Mutating a nanobody against a DUF1140 family protein

The target is a DUF1140 family protein. The site is a mostly helical surface that mixes acidic side chains, exposed aromatic rings and a group of lysines.

Target sequence: MTTTDKIVQDYQIKLLKIIFKEIDNLMTKKENADINANKLAENGNSVRTSAYWKSVGNAEFYIKEIYQKLSALAEIDRLFHWSDRLHQEQLKFVSKYPKVMEKYRQTNIAGQ

Starting nanobody: DVQLVESGGGSVQAGGSLRLSCAASGKTFSIRAMGWFRQAPGKEREGVAAGTVSGRTTYYADSVKGRFTVSLDNAENTVYLQMNSLKPEDTALYYCAAERDGFGLLDRPEDYDYWGQGTQVTVSS

The predicted pose of the binder on its target:
Amino acid sequence: MTTTDKIVQDYQIKLLKIIFKEIDNLMTKKENADINANKLAENGNSVRTSAYWKSVGNAEFYIKEIYQKLSALAEIDRLFHWSDRLHQEQLKFVSKYPKVMEKYRQTNIAGQ
Amino acid sequence: DVQLVESGGGSVQAGGSLRLSCAASGKTFSIRAMGWFRQAPGKEREGVAAGTVSGRTTYYADSVKGRFTVSLDNAENTVYLQMNSLKPEDTALYYCAAERDGFGLLDRPEDYDYWGQGTQVTVSS
């Protein structure tokens, strides 16, 4: 592996880590919105109030933002070559968010 | 857990209408999307119509657009499928399904966590 190849791989991994961190933050926000929506439904004796629907809407918004980040990830993957180092970073994220990475695969396949 | 029970199936002549219902029970406030799938003999299960519980996003198969309408009554935890201008090709076992994560594609059966037993719709010439 050349010095140039190592520099390109370091840059790829840096970009991947940034996008994974953004997705991780959005996942936390989505999970918190779901918890809040469920708590509001339980406290309201299963009556679904406007506050409940706002929390559900927030979760849907964060999911849309996550899909935008997955599209950006797909563009980065298209611009750079596969490597074992890149794969290992992806596997770390897959173990944490397997369903999100399944959507990344589907989005990447559909976009190609 | 969530349990889904379909009703409203039956036999009708081509051009007729049917309204399917799917009542959800259990931890229904965790559901993020609901939809209808169908399977004709010898064919794979296919998505028919689905939507998010907020109503902001819906899916319709091309073969049913303009004829079928999915709607959710969240006060009664019930999803409906209004089927108009029915054709013999619509003959199938219709399943209700629900998805709790919100990440699912509305037309993908693999993304749905809960399934009903199905209700038969038969459309004769």

All structures and outcomes here are computed rather than measured, with each effect judged by comparing predicted interfaces. Numbering runs sequentially along each chain, not by an antibody scheme. Mutations are always in the binder, and each candidate is built on the best design so far, the baseline.

1. With R32V+S54R+G102I, one mutation in each CDR, the binder is predicted to bind far less avidly. In the baseline, R32 forms a salt bridge with target D34 and a hydrogen bond with target N38, S54 hydrogen-bonds to target E60, and G102 only grazes the surface. The candidate cannot be placed reliably. Losing those polar bonds is a plausible cause, but no single mutation can be blamed.

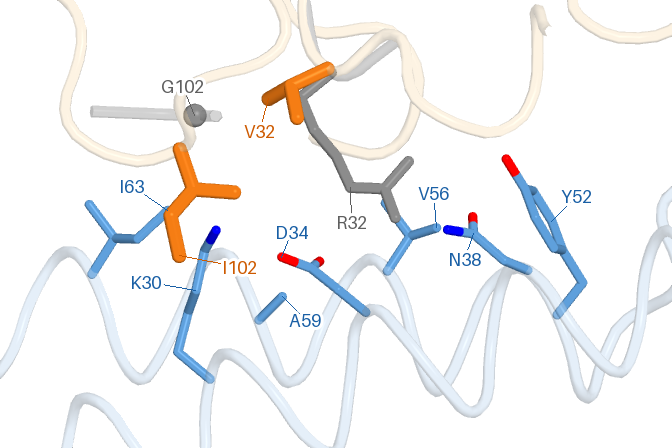
R32V and G102I laid onto the earlier pose, with old side chains gray, new ones orange and target residues, including D34, N38 and I63, blue. Throughout, dashed lines are the polar contacts of just the one model drawn; the discussion ignores those that don't recur across predictions.

2. For F29V+L105I, the modelled association is on par with the baseline, which stays. In CDR1, the F29 ring lies against target N38, A41, E42 and Y52, whereas valine keeps only the A41 contact and the backbone hydrogen bond to Y52. In CDR3, I105 sits more snugly against target K103 and Q106, which may compensate.

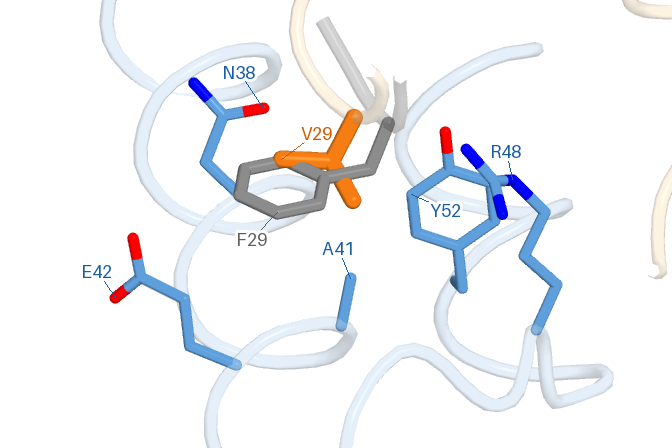
F29V beside target N38, A41, E42 and Y52.

3. The R108I variant's predicted grip is tighter than before. This CDR3 arginine touches and hydrogen-bonds to target Q106, while isoleucine makes no lasting contact, so the contacts don't explain the gain. Removing a positive charge near target K103 might help. R108I is carried forward.

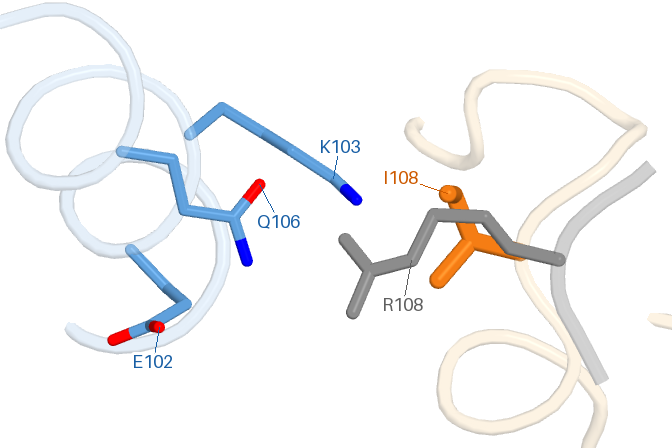
R108I near target E102, K103 and Q106.

4. R32A+V53R is computed to be a far weaker binder than the baseline, and has no dependable pose. Alanine cannot reproduce the bonds from R32 to target D34 and N38, and CDR2 gets a long, charged side chain where V53 rests on target W53. Either change could be responsible.

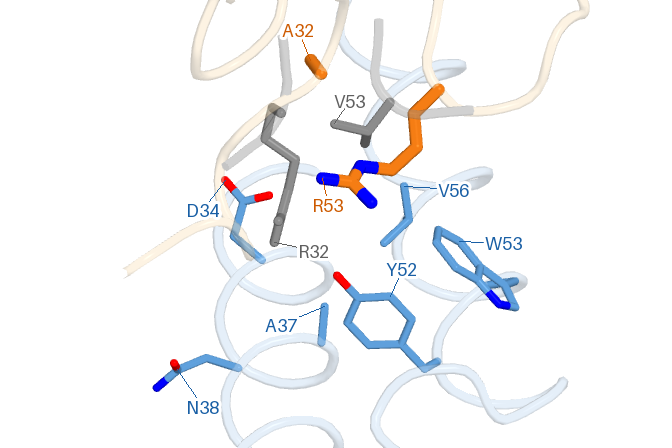
R32A and V53R with target D34, N38 and W53.

5. With F29Y+S54T+L106P, the binder may well bind more avidly, according to the prediction. Y29 keeps the ring packing and adds a hydrogen bond to target E42. T54 retains the hydrogen bond to target E60 and now packs there too, while binder T52 gains both kinds of contact with E60. Position 106 in CDR3 has no steady contact before or after. The hydroxyl-to-carboxylate bonds probably help, though no mutation is isolated. All three enter the baseline.

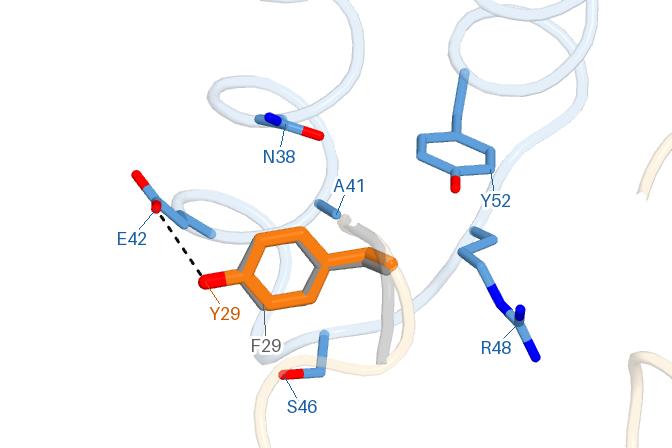
F29Y among target N38, E42, R48 and Y52.

6. For S30R in CDR1, predicted association matches the baseline. Serine only brushes target N38, whereas arginine forms a salt bridge with target E42. Meanwhile binder D111 loses its bridge to target K103, so the new ion pair comes with no net gain. S30 stays.

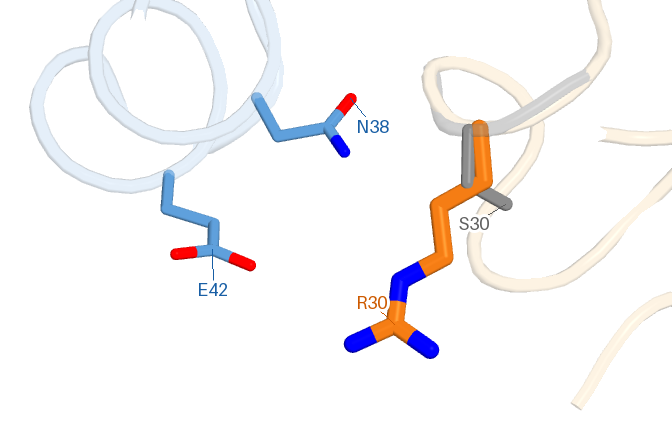
S30R beside target N38 and E42.

7. The modelled grip of T52Y+T54R+D111W is no tighter or looser than before. Binder position 52 lets go of target E60, but R54 forms a salt bridge with it, lies along target W53, V56 and G57, and hydrogen-bonds to the W53 backbone. In CDR3, W111 trades a salt bridge with target K103 for packing against K99 and K103. Gains and losses seem to cancel, and none of these mutations is kept.

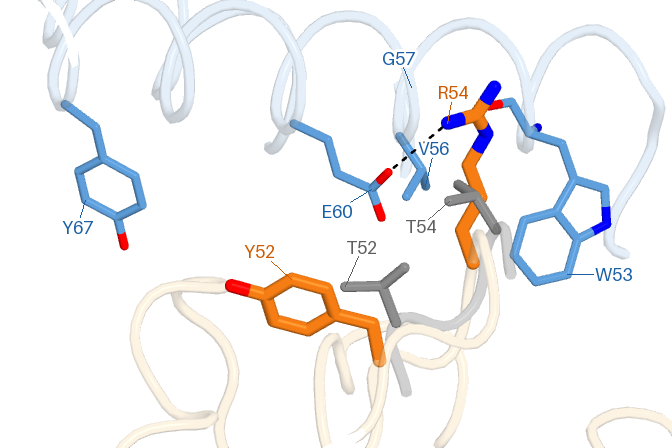
T52Y and T54R with target W53, V56, G57 and E60.

8. D101S in CDR3 is predicted to bind no differently from the baseline. Serine keeps the backbone hydrogen bond to target K30 but gives up the packing and salt bridge with target K99. That suggests this ion pair contributes little, as is common where water competes for the charges. D101 stays.

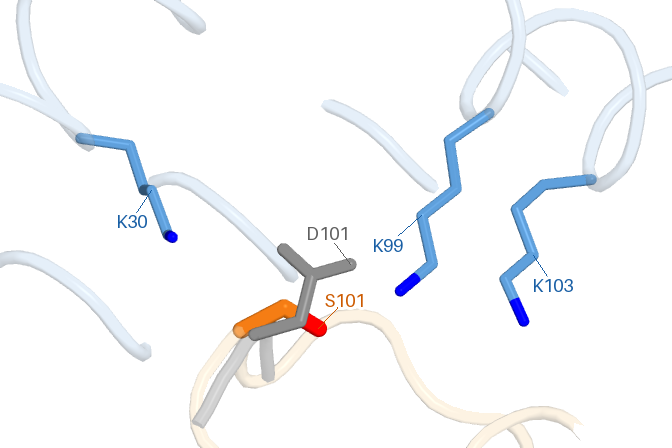
D101S near target K30, K99 and K103.

9. With Y29W+R32G+T52D, expect far less avid binding. No trustworthy pose emerges, and there are several suspects. Tryptophan is bulkier than Y29 and lacks its hydroxyl for target E42, glycine removes the side chain that holds target D34 and N38, and aspartate puts a negative charge where T52 bonds to the acidic target E60.

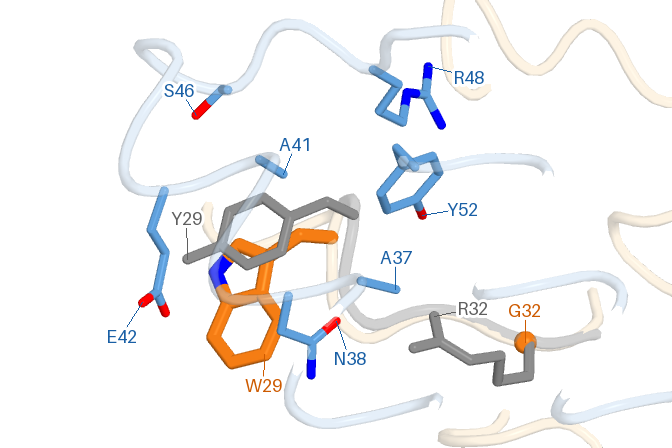
Y29W and R32G laid onto the earlier pose, near target N38, E42 and Y52.

10. For R56H in CDR2, computed association is level with the baseline. Arginine skims target G57 and E60, and histidine just as lightly skims E60 and K64. The position looks peripheral, and R56 stays.

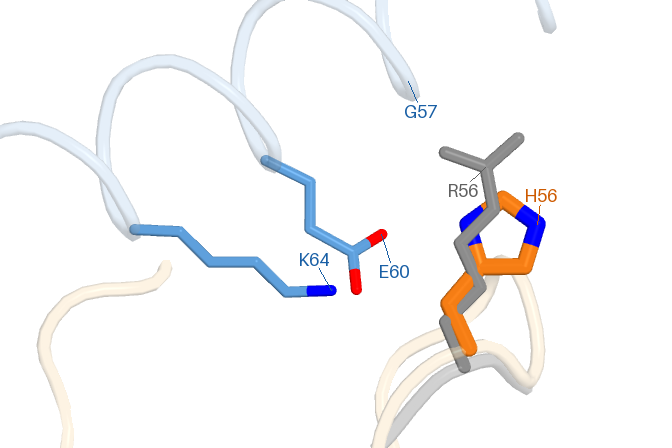
R56H near target G57, E60 and K64.

11. The G102Y+F103L variant has a tighter predicted grip. In the baseline CDR3, F103 reaches across target M27, K30, I63, I66, Y67, V100 and K103. The smaller leucine packs against target K99, V100 and K103 and keeps the backbone hydrogen bond to Y67. Where glycine hardly touched the target, Y102 takes over from binder D101 in making a backbone hydrogen bond to target K30. Binder E99 gains a salt bridge with target K103, and R32 adds a bond to the target D34 backbone. The loop seems to reseat favorably, despite some lost packing and D101 now lying near the like-charged D34. Both mutations are carried forward, and their effects cannot be separated.

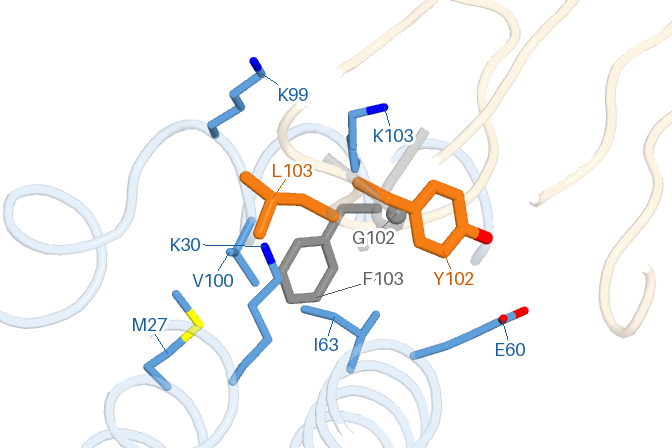
G102Y and F103L among target K30, I63, K99, V100 and K103.

12. T28E+I108T+D111W is a weaker binder than the baseline in the prediction. Positions 28 (CDR1) and 108 make at most glancing contact before or after. W111 lies against target K99 and E102 but loses the salt bridge with K103. Binder L105 also loses its backbone bond to target K103, and Y29 slips off target S46 and R48. These losses may add up, but D111W was tolerated in candidate 7, so it cannot simply take the blame.

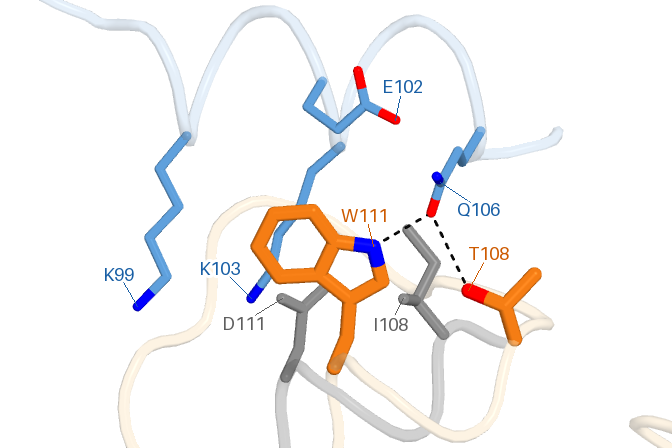
I108T and D111W near target K99, E102, K103 and Q106.

13. With R32K+D101E+G104Y, the binder is expected to bind less avidly. Lysine keeps the contacts with target N38 and V56 but loses D34, suggesting that arginine's forked tip matters beyond its charge. E101, like D101, pairs with target K30 and sits near D34. In CDR3, Y104 packs against target I63, K99 and V100, where glycine offered little, and Y102 gains a hydrogen bond to target D34. However, binder E99 loses its salt bridge, and Y102 and L103 lose their backbone bonds. The added bulk may be displacing the loop.

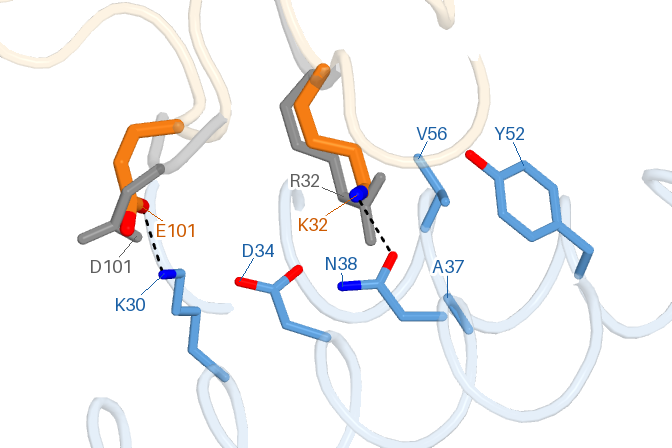
R32K and D101E with target K30, D34, N38 and V56.

14. For R56V, modelled association is on par with the baseline. Arginine now hydrogen-bonds to the backbone of target G57, while valine only grazes target E60 and K64. That bond appears dispensable, in keeping with the histidine result. The baseline is unchanged.

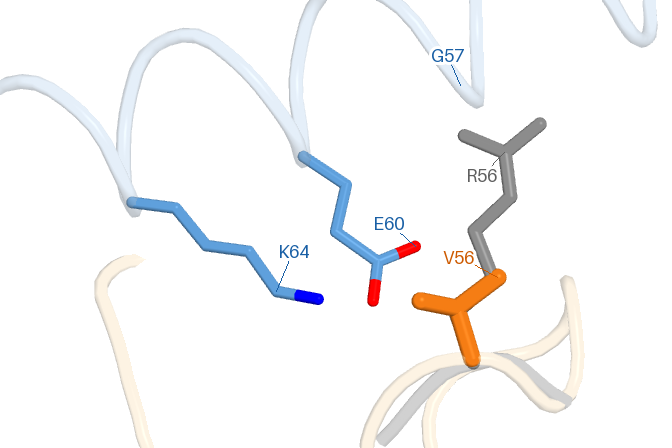
R56V near target G57, E60 and K64.

15. The predicted grip of R32L+T54H+T57K is far looser, with no credible pose to inspect. Leucine cannot make the polar bonds of R32. In CDR2, T54 and T57 both hydrogen-bond to target E60, and larger replacements may not fit, even though lysine has a complementary charge. Since position 54 accepted arginine in candidate 7, size there is unlikely to be the whole explanation.

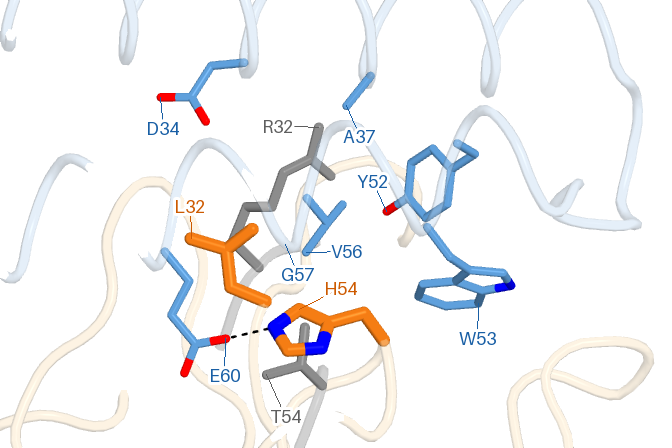
R32L and T54H with target D34, W53, V56 and E60.

16. S30R, on the current baseline, is computed to make no difference to binding. This time arginine merely brushes target N38, as serine does. Binder Y102 and I108 gain packing while R56 and L105 lose hydrogen bonds. The salt bridge of candidate 6 does not recur, and the mutation is not kept.

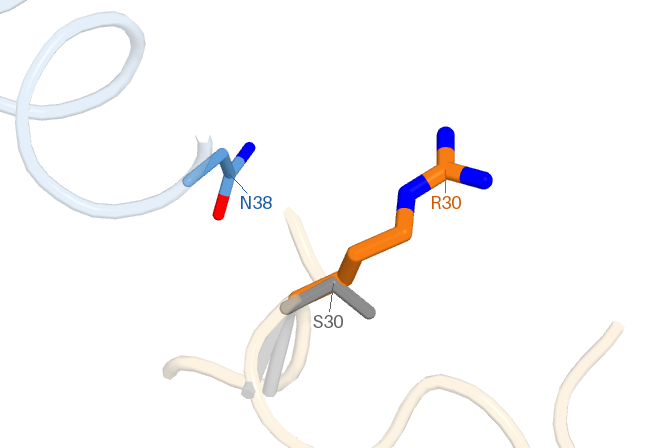
S30R beside target N38.

The best design is candidate 11, which carries F29Y+S54T+G102Y+F103L+L106P+R108I. It is predicted to bind far better than the start, with moderate confidence in the modelled interface.

Final nanobody: DVQLVESGGGSVQAGGSLRLSCAASGKTYSIRAMGWFRQAPGKEREGVAAGTVTGRTTYYADSVKGRFTVSLDNAENTVYLQMNSLKPEDTALYYCAAERDYLGLPDIPEDYDYWGQGTQVTVSS

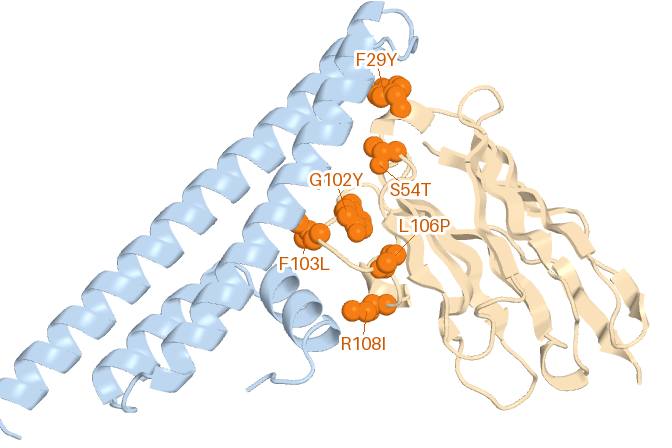
The final complex, with the target pale blue, the binder pale orange and side chains that differ from the start as orange spheres.

In CDR1, the predictions favor tyrosine at 29, lying across the target patch around A41 and Y52 and bonding to E42, and arginine at 32, holding target D34 and N38. Every candidate that replaces R32 fares worse, the one with lysine least so, although all carry other mutations too.

In CDR2, they favor small hydroxyl-bearing side chains, T52, T54 and T57, around target E60, with hydrophobic V53 on target W53. Framework N74 and N77 add hydrogen bonds to target R48.

In CDR3, they favor the Y102 and L103 pair, which supplies backbone bonds to target K30 and Y67 and aliphatic packing around V100. Acidic binder residues face the lysines, with E99 and D111 on target K103 and D101 on target K30. At 108, isoleucine is preferred to arginine.

The mutations tried at binder positions 30 and 56 bring no predicted gain. Avoid replacing R32 above all, and be cautious with an acid at 52, a positive charge at 53 or 57, or bulk at 104, each of which appears only in a combination predicted to weaken binding.